# Side-chain swaps in a nanobody against an ArsR family regulator

A methionine on one of the target's helices offers its flexible, nonpolar side chain to both CDR1 and CDR2 of the starting nanobody (VHH). The target is an ArsR family transcriptional regulator from Microbacteriaceae.

Target sequence: MWDTATRIPFDPALLTERSDTAARVRLMALLVRQPGITMDELHGMHLPGLFADLRSFHRAGLIRTSTTPPRFFERDTRVFPVCDGTGDGSAPS

Starting binder: QVQLVESGGGLVQAGGSLRLSCAASGRILYILVMGWYRQAPGKQRELVAAIYVLDEIKYGDFVKGRFTISRGNAKNTVYLQMNSLSVEDTAVYYCAALIVERPPDEDEPGELYDYWGQGTQVTVSS

A model of the two together, with the target as the first chain:
Amino acid sequence: MWDTATRIPFDPALLTERSDTAARVRLMALLVRQPGITMDELHGMHLPGLFADLRSFHRAGLIRTSTTPPRFFERDTRVFPVCDGTGDGSAPS
Amino acid sequence: QVQLVESGGGLVQAGGSLRLSCAASGRILYILVMGWYRQAPGKQRELVAAIYVLDEIKYGDFVKGRFTISRGNAKNTVYLQMNSLSVEDTAVYYCAALIVERPPDEDEPGELYDYWGQGTQVTVSS
């Protein structure tokens, strides 16, 4: 049985809610500025399309999580930006 | 500190082509958006083309397939290929980017800034 104290309540709309380009930019900026932010913190910001965007970022290799595989519905899962290059500090595009 | 270095403007006859380039350098942690805006005398600044996170590309409505934005082989570089130019494309073209800077003290979060180039004049003669 699921421990609901450690999980974000499931809402099927969260899997299909879409963001716009500006929302995706703001989310990625947030993740880069606060590496290791928890899913509990992100969910509490009520960001449109959060889970869809995180799945897209992960598939594109832009983020990693504290779990393998990513467990975006667990409150204590942490999200990190992926920095491929070590030169000038730019994140991969 | 970040610098945008742009080039490629100039005078061209209608129907001609130009290629603009812009490179970002400095203490860059992440580039979220990079692209081009333009402003003609007496008009508001308007989006020409931009590459967003996840490589989504958007063009201004006036572009109508004539311009193409692309990433360069060099890191943090974008190009704007402008074809079928008309007098209505005469403007100052600005490179612009939304960038998270790497702070000097790595214990602090990066800072988010808009950067703009000085602009490059594109003049299309009839």
């Amino acid at each position: 049985m699921w421990d609901t104290a450690t999980r974000i309540p499931f809402d099927p709309a969260l899997l299909t809610e879409r963001s716009d380009t500006a929302a995706r930019v703001r989310l990625m900026a947030l993740l880069v500025r606060q590496p290791g932010i928890t899913m509990d913190e992100l969910h509490g910001m009520h960001l449109p399309g959060l889970f869809a965007d995180l799945r897209s970022f992960h598939r594109a290799g832009l983020i990693r999580t504290s779990t393998t595989p990513p467990r975006f519905f667990e409150r204590d899962t942490r999200v990190f930006p992926v920095c491929d290059g070590t030169g000038d500090g730019s994140a991969p595009s | 500190q970040v610098q945008l270095v742009e080039s490629g403007g100039g005078l061209v006859q209608a129907g001609g082509s130009l290629r603009l380039s812009c490179a970002a350098s400095g203490r860059i942690l992440y580039i979220l958006v990079m692209g081009w805006y333009r402003q003609a005398p007496g008009k508001q600044r308007e989006l020409v083309a931009a590459i967003y996170v996840l490589d989504e590309i958007k063009y201004g409505d006036f572009v109508k397939g004539r311009f193409t934005i692309s990433r360069g082989n060099a890191k943090n570089t974008v190009y704007l290929q402008m074809n079928s130019l008309s007098v209505e494309d005469t403007a100052v073209y600005y490179c612009a980017a939304l960038i998270v800077e790497r702070p000097p003290d790595e214990d602090e979060p990066g800072e988010l800034y808009d950067y703009w180039g000085q602009g490059t004049q594109v003049t299309v003669s009839s």

All structures here are computer models, and every effect on binding is calculated from them rather than measured. Numbering runs sequentially along each chain and follows no antibody scheme.

At the start, CDR1 covers target Val25, Met28, Ala29 and Val32. In CDR2, Glu56 forms a hydrogen bond to target Thr21 and a salt bridge with target Arg24, while CDR3 reaches target Val32 and Arg33. Each mutant is built from and compared with the parent, the best design so far.

## Mutant 1

With valine in place of Leu29 and phenylalanine in place of Tyr30, both in CDR1, predicted affinity rises. Val29 still touches target Val32. Phe30 keeps target Met28 and Val32 and trades Ala91 for Leu62 and Gly89, so a ring without a hydroxyl may suit this nonpolar patch.

The binder also shifts, bringing its Val33, Tyr37 and Ala96 against target Phe10, while its Lys58 loses a hydrogen bond to target Thr21. Neither swap can be credited alone, and both carry forward.

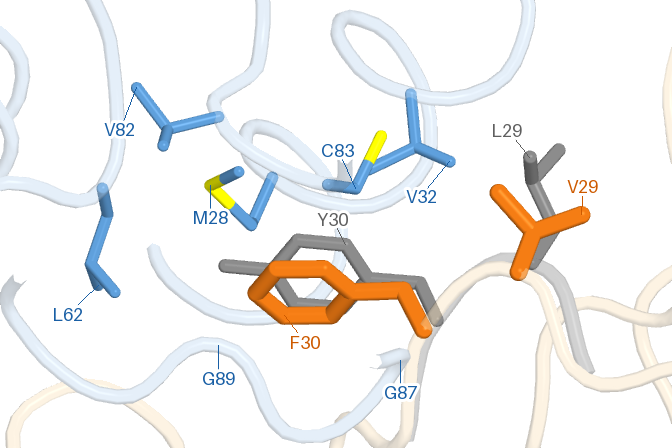
Valine in place of Leu29 and phenylalanine in place of Tyr30 near target Met28, Val32 and Leu62, with the old binder laid onto the new pose (old side chains gray, new ones orange, target residues blue). In every panel, a dashed line is a polar contact in that particular model; the description keeps to bonds found in a majority of the models.

## Mutant 2

Valine in place of Leu32, in CDR1, is strongly disfavored by the calculation. The parent's leucine rests on target Val25, Met28 and Ala29, whereas the mutant has no reliable pose. Valine is also nonpolar, but it is probably too short to fill the same space against the helix. Leu32 stays.

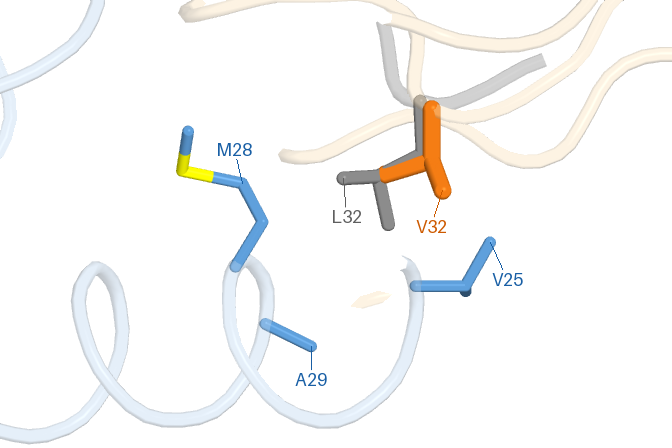
Valine in place of Leu32, with target Val25, Met28 and Ala29.

## Mutant 3

Threonine in place of Val29 (CDR1) and tryptophan in place of Gly110 (CDR3) are together predicted to impair binding. In the parent, Val29 touches target Val32, and the Gly110 backbone hydrogen-bonds to target Arg33. The mutant cannot be placed with confidence. A hydroxyl at a nonpolar contact could be responsible, as could a bulky ring where the loop had no side chain. Neither swap is kept.

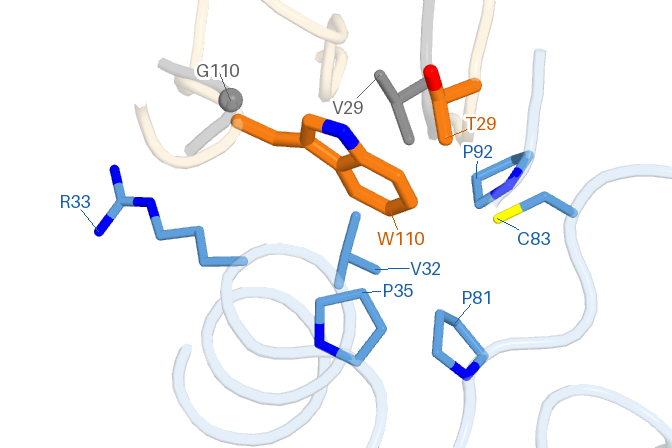
Threonine in place of Val29 and tryptophan in place of Gly110, with target Val32, Arg33 and Pro35.

## Mutant 4

Predicted affinity falls with isoleucine in place of Phe30. This CDR1 position still meets target Met28 and Leu62 but loses Val32 and Gly89, suggesting that a ring spans the patch better than a branched chain. Binder Tyr52 gains target Val25, but binder Val53 leaves target Arg24 and Met28, and the hydrogen bond from binder Gly110 to target Arg33 disappears. The parent stands.

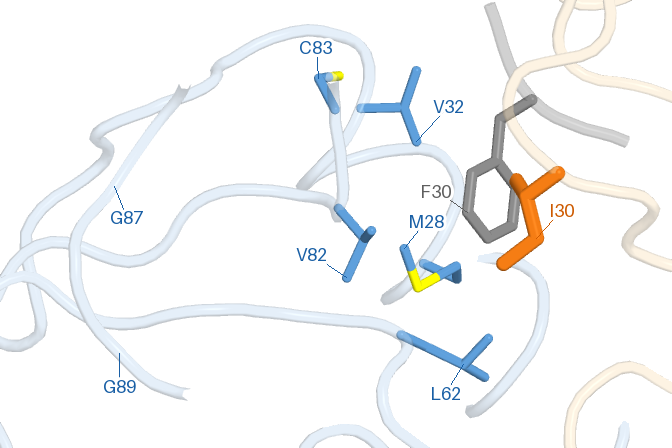
Isoleucine in place of Phe30, among target Met28, Val32 and Leu62.

## Mutant 5

With tyrosine in place of both Leu32 (CDR1) and Lys58 (CDR2), predicted affinity falls sharply. The parent's Lys58 only grazes target Glu17, while its Leu32 sits against the helix bearing target Met28. Crowding at position 32 is therefore a plausible cause, although no dependable pose emerges to show it. Both swaps are dropped.

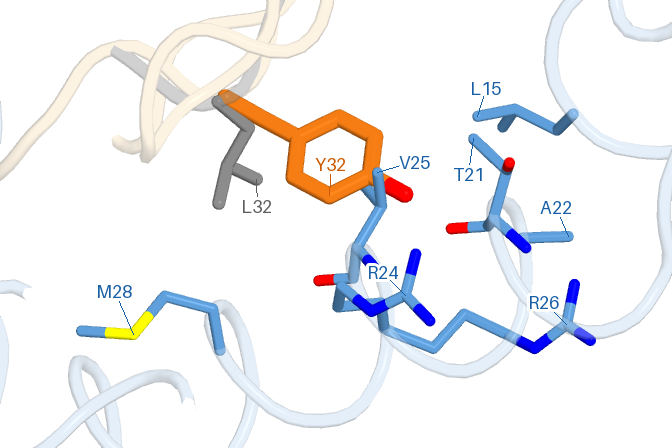
Tyrosine in place of Leu32, with the mutant laid onto the parent's pose beside target Arg24, Val25 and Met28.

## Mutant 6

Tryptophan in place of Leu32 is predicted to impair binding severely. The leucine's fit against target Val25, Met28 and Ala29 gives way to an uncertain placement of the binder. Since the smaller valine also fares badly, this spot appears to need a particular size and shape as well as nonpolar character. The leucine remains.

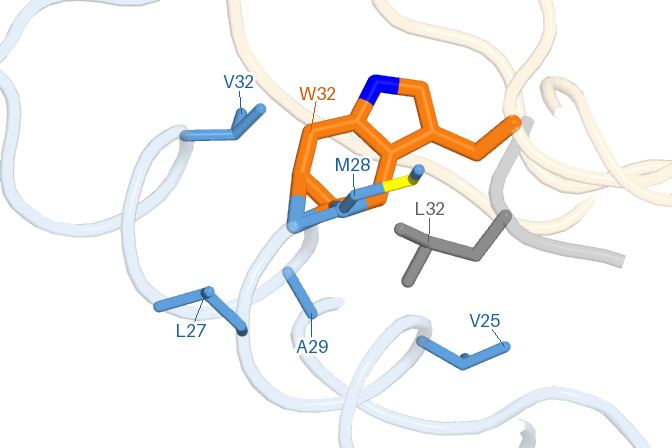
Tryptophan in place of Leu32, near target Val25, Met28, Ala29 and Val32.

## Mutant 7

The pairing of histidine in place of Leu32 (CDR1) with phenylalanine in place of Tyr52 (CDR2) is heavily disfavored by the calculation. The parent's Tyr52 lies against target Leu14 and Thr21, and the mutant gives no trustworthy pose for comparison. A polar ring probably suits the nonpolar helix face poorly at position 32, though the lost hydroxyl at 52 may also matter. The parent is unchanged.

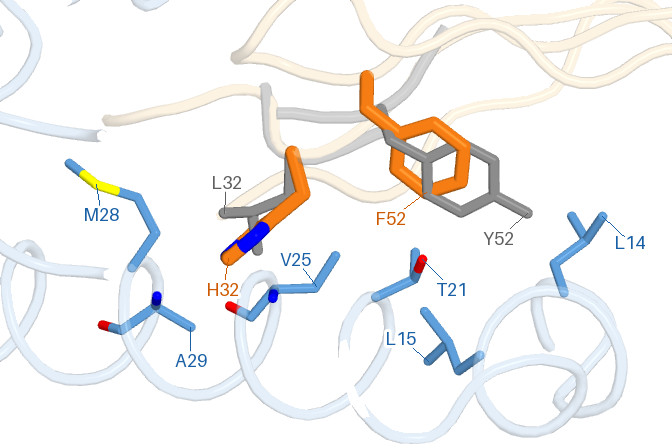
Histidine in place of Leu32 and phenylalanine in place of Tyr52, overlaid on the parent's pose with target Leu14, Thr21, Val25 and Met28.

## Mutant 8

Tyrosine in place of Leu54, in CDR2, brings a steep fall in predicted affinity. The leucine nestles against target Ser56 and Phe57, and the mutant finds no convincing pose. A longer, rigid side chain with a polar tip may be hard to accommodate there. The swap is discarded.

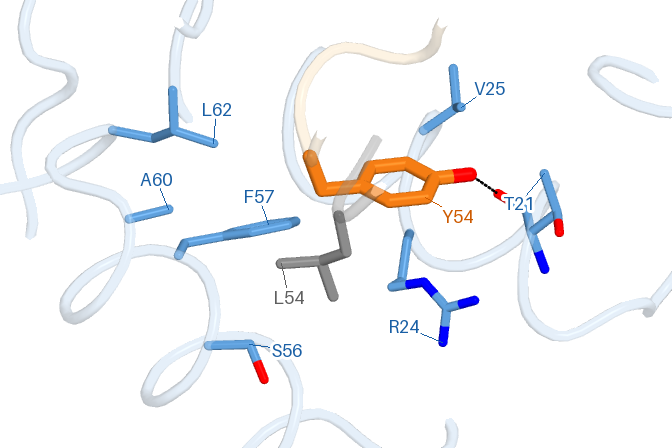
Tyrosine in place of Leu54, with target Arg24, Ser56 and Phe57.

## Mutant 9

Tyrosine in place of Leu54, now joined by tyrosine in place of Asp114 in CDR3, is also strongly disfavored by the calculation. The parent's Asp114 touches target Pro9 and Phe10 and hydrogen-bonds to the latter's backbone. The mutant's pose is again uncertain. Because the swap at 54 is damaging by itself, little can be learned about position 114. Neither carries forward.

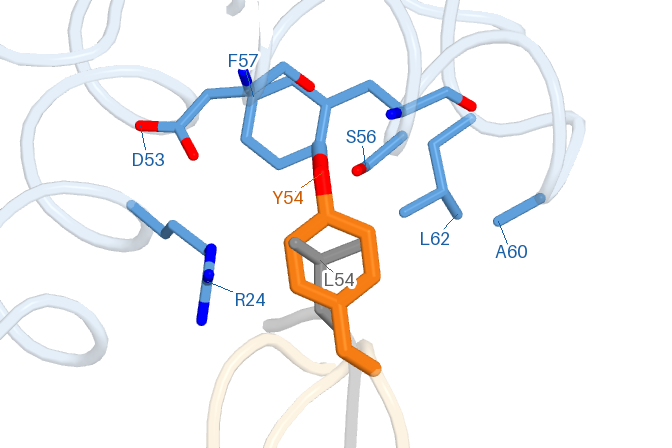
Tyrosine in place of Leu54, near target Asp53, Ser56, Phe57 and Ala60.

## Mutant 10

Histidine in place of Tyr113, in CDR3, is predicted to improve binding. Neither side chain makes a lasting contact with the target. The pose adjusts so that binder Val100 gains target Arg33 and binder Leu32 loses target Val25, but these contacts do not clearly explain the gain. This mutant becomes the parent.

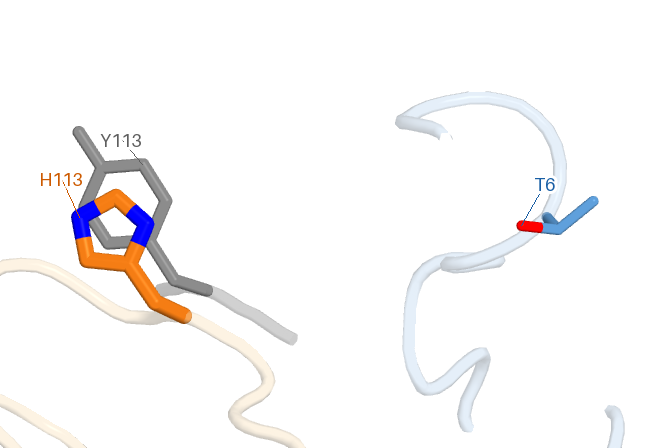
Histidine in place of Tyr113, shown with target Thr6.

## Mutant 11

Glutamate in place of Pro104 and serine in place of Asp114, both in CDR3, are together favored by the calculation. Position 104 has no persistent target contact before or after. Where Asp114 touches target Pro9 and Phe10, Ser114 rests on Pro9 and hydrogen-bonds to its backbone. A small, neutral hydroxyl may suit that loop better than a carboxylate.

In the shifted pose, binder Leu47 reaches target Phe10 and binder Leu54 reaches target Arg24. The gain belongs to the pair, and both swaps enter the parent.

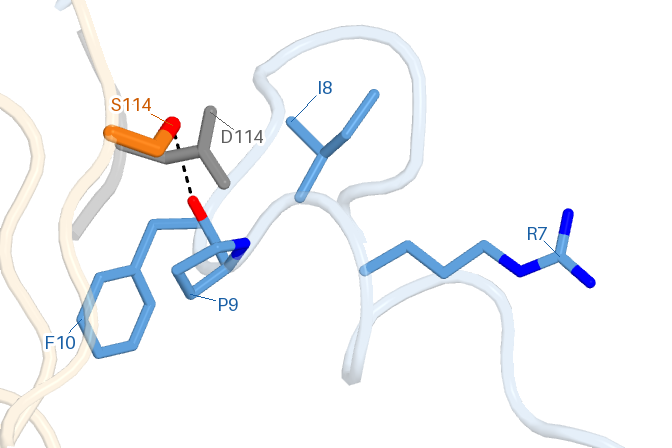
Serine in place of Asp114, beside target Arg7, Ile8, Pro9 and Phe10.

## Mutant 12

With leucine in place of Gly26, in CDR1, predicted affinity falls a long way. The glycine just brushes target Asp88, and the leucine finds no steady partner. As the binder moves, its Phe30, Val53 and Leu54 lose target Val32, Met28 and Arg24, respectively. New contacts, including a salt bridge from binder Glu106 to target Arg64, do not compensate. Glycine may permit a loop shape that leucine cannot, and it stays.

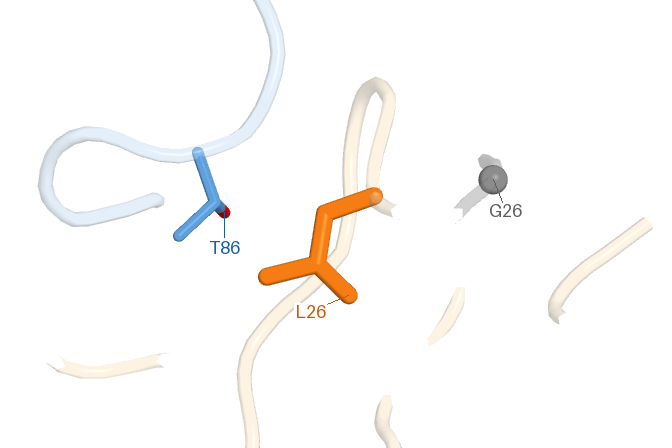
Leucine in place of Gly26 near target Thr86, with the old binder laid onto the new pose.

## Mutant 13

Tryptophan in place of Phe30 leaves predicted affinity about level. The larger ring keeps target Met28, Val32 and Leu62 and extends to Pro81 and Val82. Among the changes as the pose shifts, binder Ser114 gains target Phe10 while binder Leu47 loses it. There seems to be room for a bigger aromatic group, but the added contact brings no clear benefit. The parent keeps Phe30.

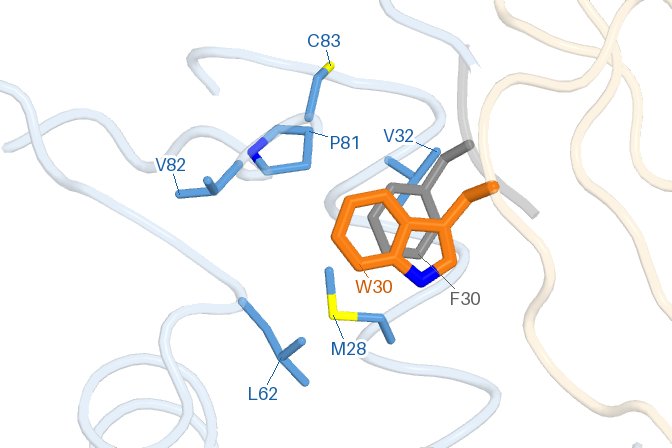
Tryptophan in place of Phe30, with target Met28, Val32, Leu62, Pro81 and Val82.

## Mutant 14

Lysine in place of Gly35 (CDR1) with tyrosine in place of Leu98 (CDR3) is predicted to impair binding greatly. Gly35 scarcely meets target Phe10, whereas Lys35 lies on target Leu14. Position 98 moves from target Pro12 to Phe10, Leu15 and Val25. Binder Tyr37 loses both its packing and its hydrogen bond with target Phe10, suggesting that the added bulk displaces the target loop from the framework. Both swaps are set aside.

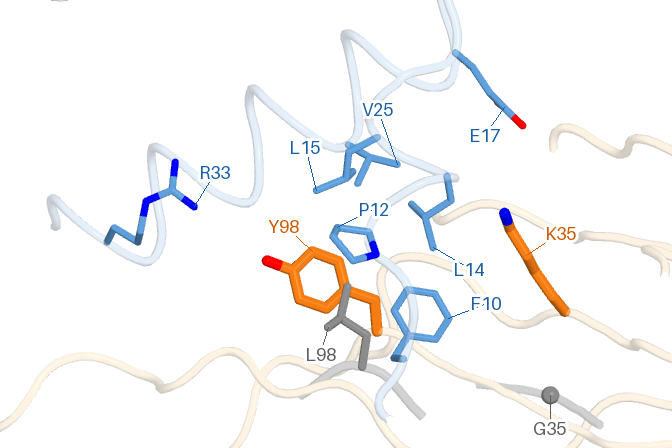
Lysine in place of Gly35 and tyrosine in place of Leu98, with target Phe10, Pro12, Leu14 and Leu15.

## Mutant 15

Predicted affinity falls sharply with arginine in place of Leu54 (CDR2) and aspartate in place of Ala96 (CDR3). In the parent, Leu54 contacts target Arg24, Ser56 and Phe57, and Ala96 contacts target Pro9 and Phe10. No reliable pose results. The new arginine could be repelled by target Arg24, and the aspartate could bury a charge against nonpolar rings. Neither is retained.

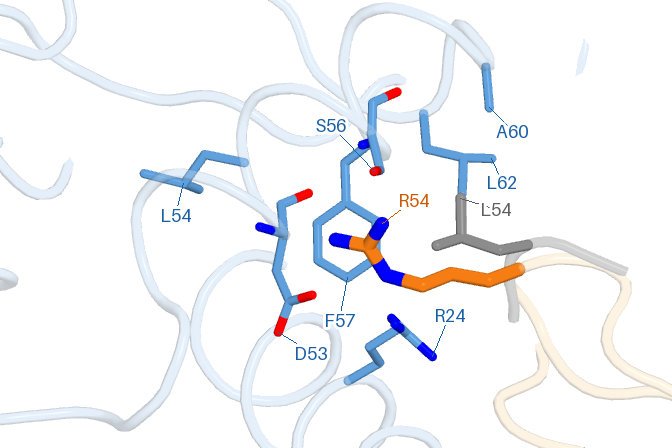
Arginine in place of Leu54, overlaid on the parent's pose with target Arg24, Asp53, Ser56 and Phe57.

## Mutant 16

Phenylalanine in place of Leu54 and glycine in place of Asp55, neighbors in CDR2, are disfavored by the calculation. The ring keeps target Arg24 and Phe57 and trades Ser56 for Thr21 and Val25. Position 55 has no stable contact in either design. Binder Val53 loses target Arg24 and Val25 and picks up Leu62, as though the ring pushes it aside. The parent is kept.

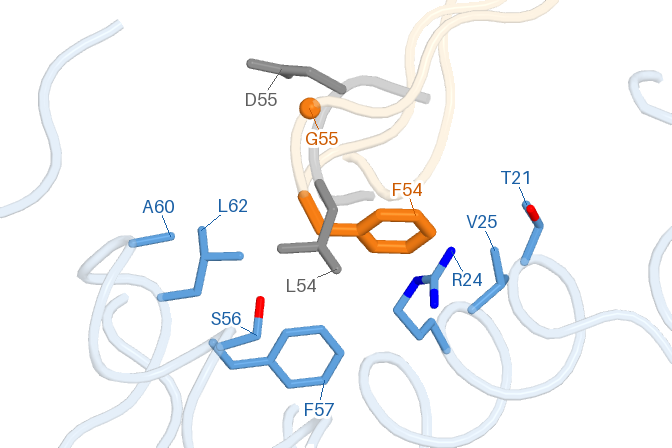
Phenylalanine in place of Leu54 and glycine in place of Asp55, with target Thr21, Arg24, Val25 and Phe57.

## Mutant 17

With phenylalanine in place of Gly35 (CDR1) and valine in place of Lys58 (CDR2), predicted affinity falls. Phe35 reaches target Leu14, while Val58 gives up the lysine's contact with target Thr21 and only skims Glu17. Binder Val33 and Tyr37 both lose target Phe10, although binder Leu98 gains it. The resemblance to mutant 14 points toward bulk at position 35, but neither mutant isolates it. These swaps are not adopted.

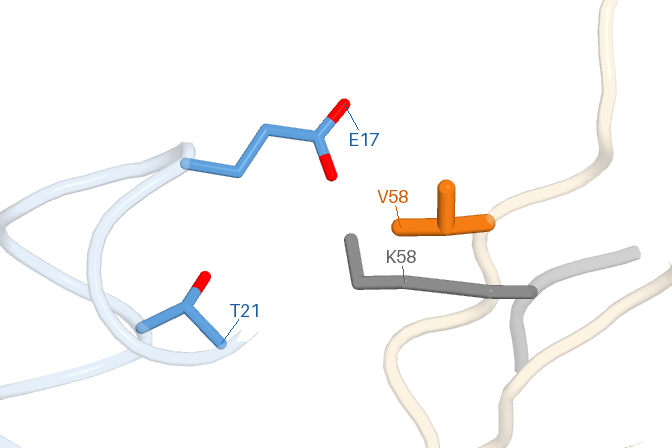
Valine in place of Lys58, with target Glu17 and Thr21.

## The final design

Mutant 11 is the best overall: QVQLVESGGGLVQAGGSLRLSCAASGRIVFILVMGWYRQAPGKQRELVAAIYVLDEIKYGDFVKGRFTISRGNAKNTVYLQMNSLSVEDTAVYYCAALIVERPEDEDEPGELHSYWGQGTQVTVSS

It carries valine in place of Leu29, phenylalanine in place of Tyr30, glutamate in place of Pro104, histidine in place of Tyr113 and serine in place of Asp114. Its predicted binding is far better than that of the starting design, and its interface is modelled with moderate confidence.

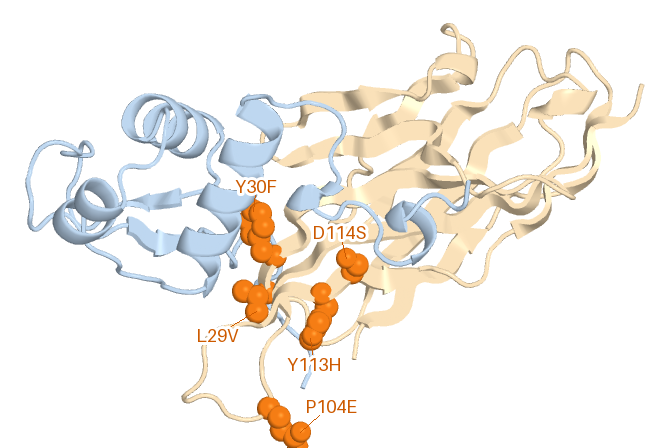
The whole final complex, with the target pale blue, the binder pale orange and the side chains that differ from the start as orange spheres.

## What this target wants from a binder

The predictions favor closely fitted nonpolar side chains against the target's helices. At binder position 30, an aromatic ring spans target Met28, Val32 and Leu62, with phenylalanine and tryptophan about equal. Leucine fares best at binder position 32, against target Met28 and Ala29, and at 54, against target Arg24, Ser56 and Phe57. Binder valines at 29, 53 and 100 extend this surface. Binder Glu56, never varied, supplies polar links to target Thr21 and Arg24.

Around target Pro9 and Phe10, the favored design combines small binder residues (Gly35, Ala96 and Ser114) with larger framework side chains (Tyr37, Leu47 and Trp116). Its Tyr37 and Ser114 also hydrogen-bond to the target loop's backbone.

The calculation argues against shrinking or enlarging binder Leu32, and against isoleucine at 30, tyrosine at 54 and leucine in place of Gly26. Paired swaps suggest, less firmly, avoiding bulk at binder positions 35 and 110 and charge at 54 and 96.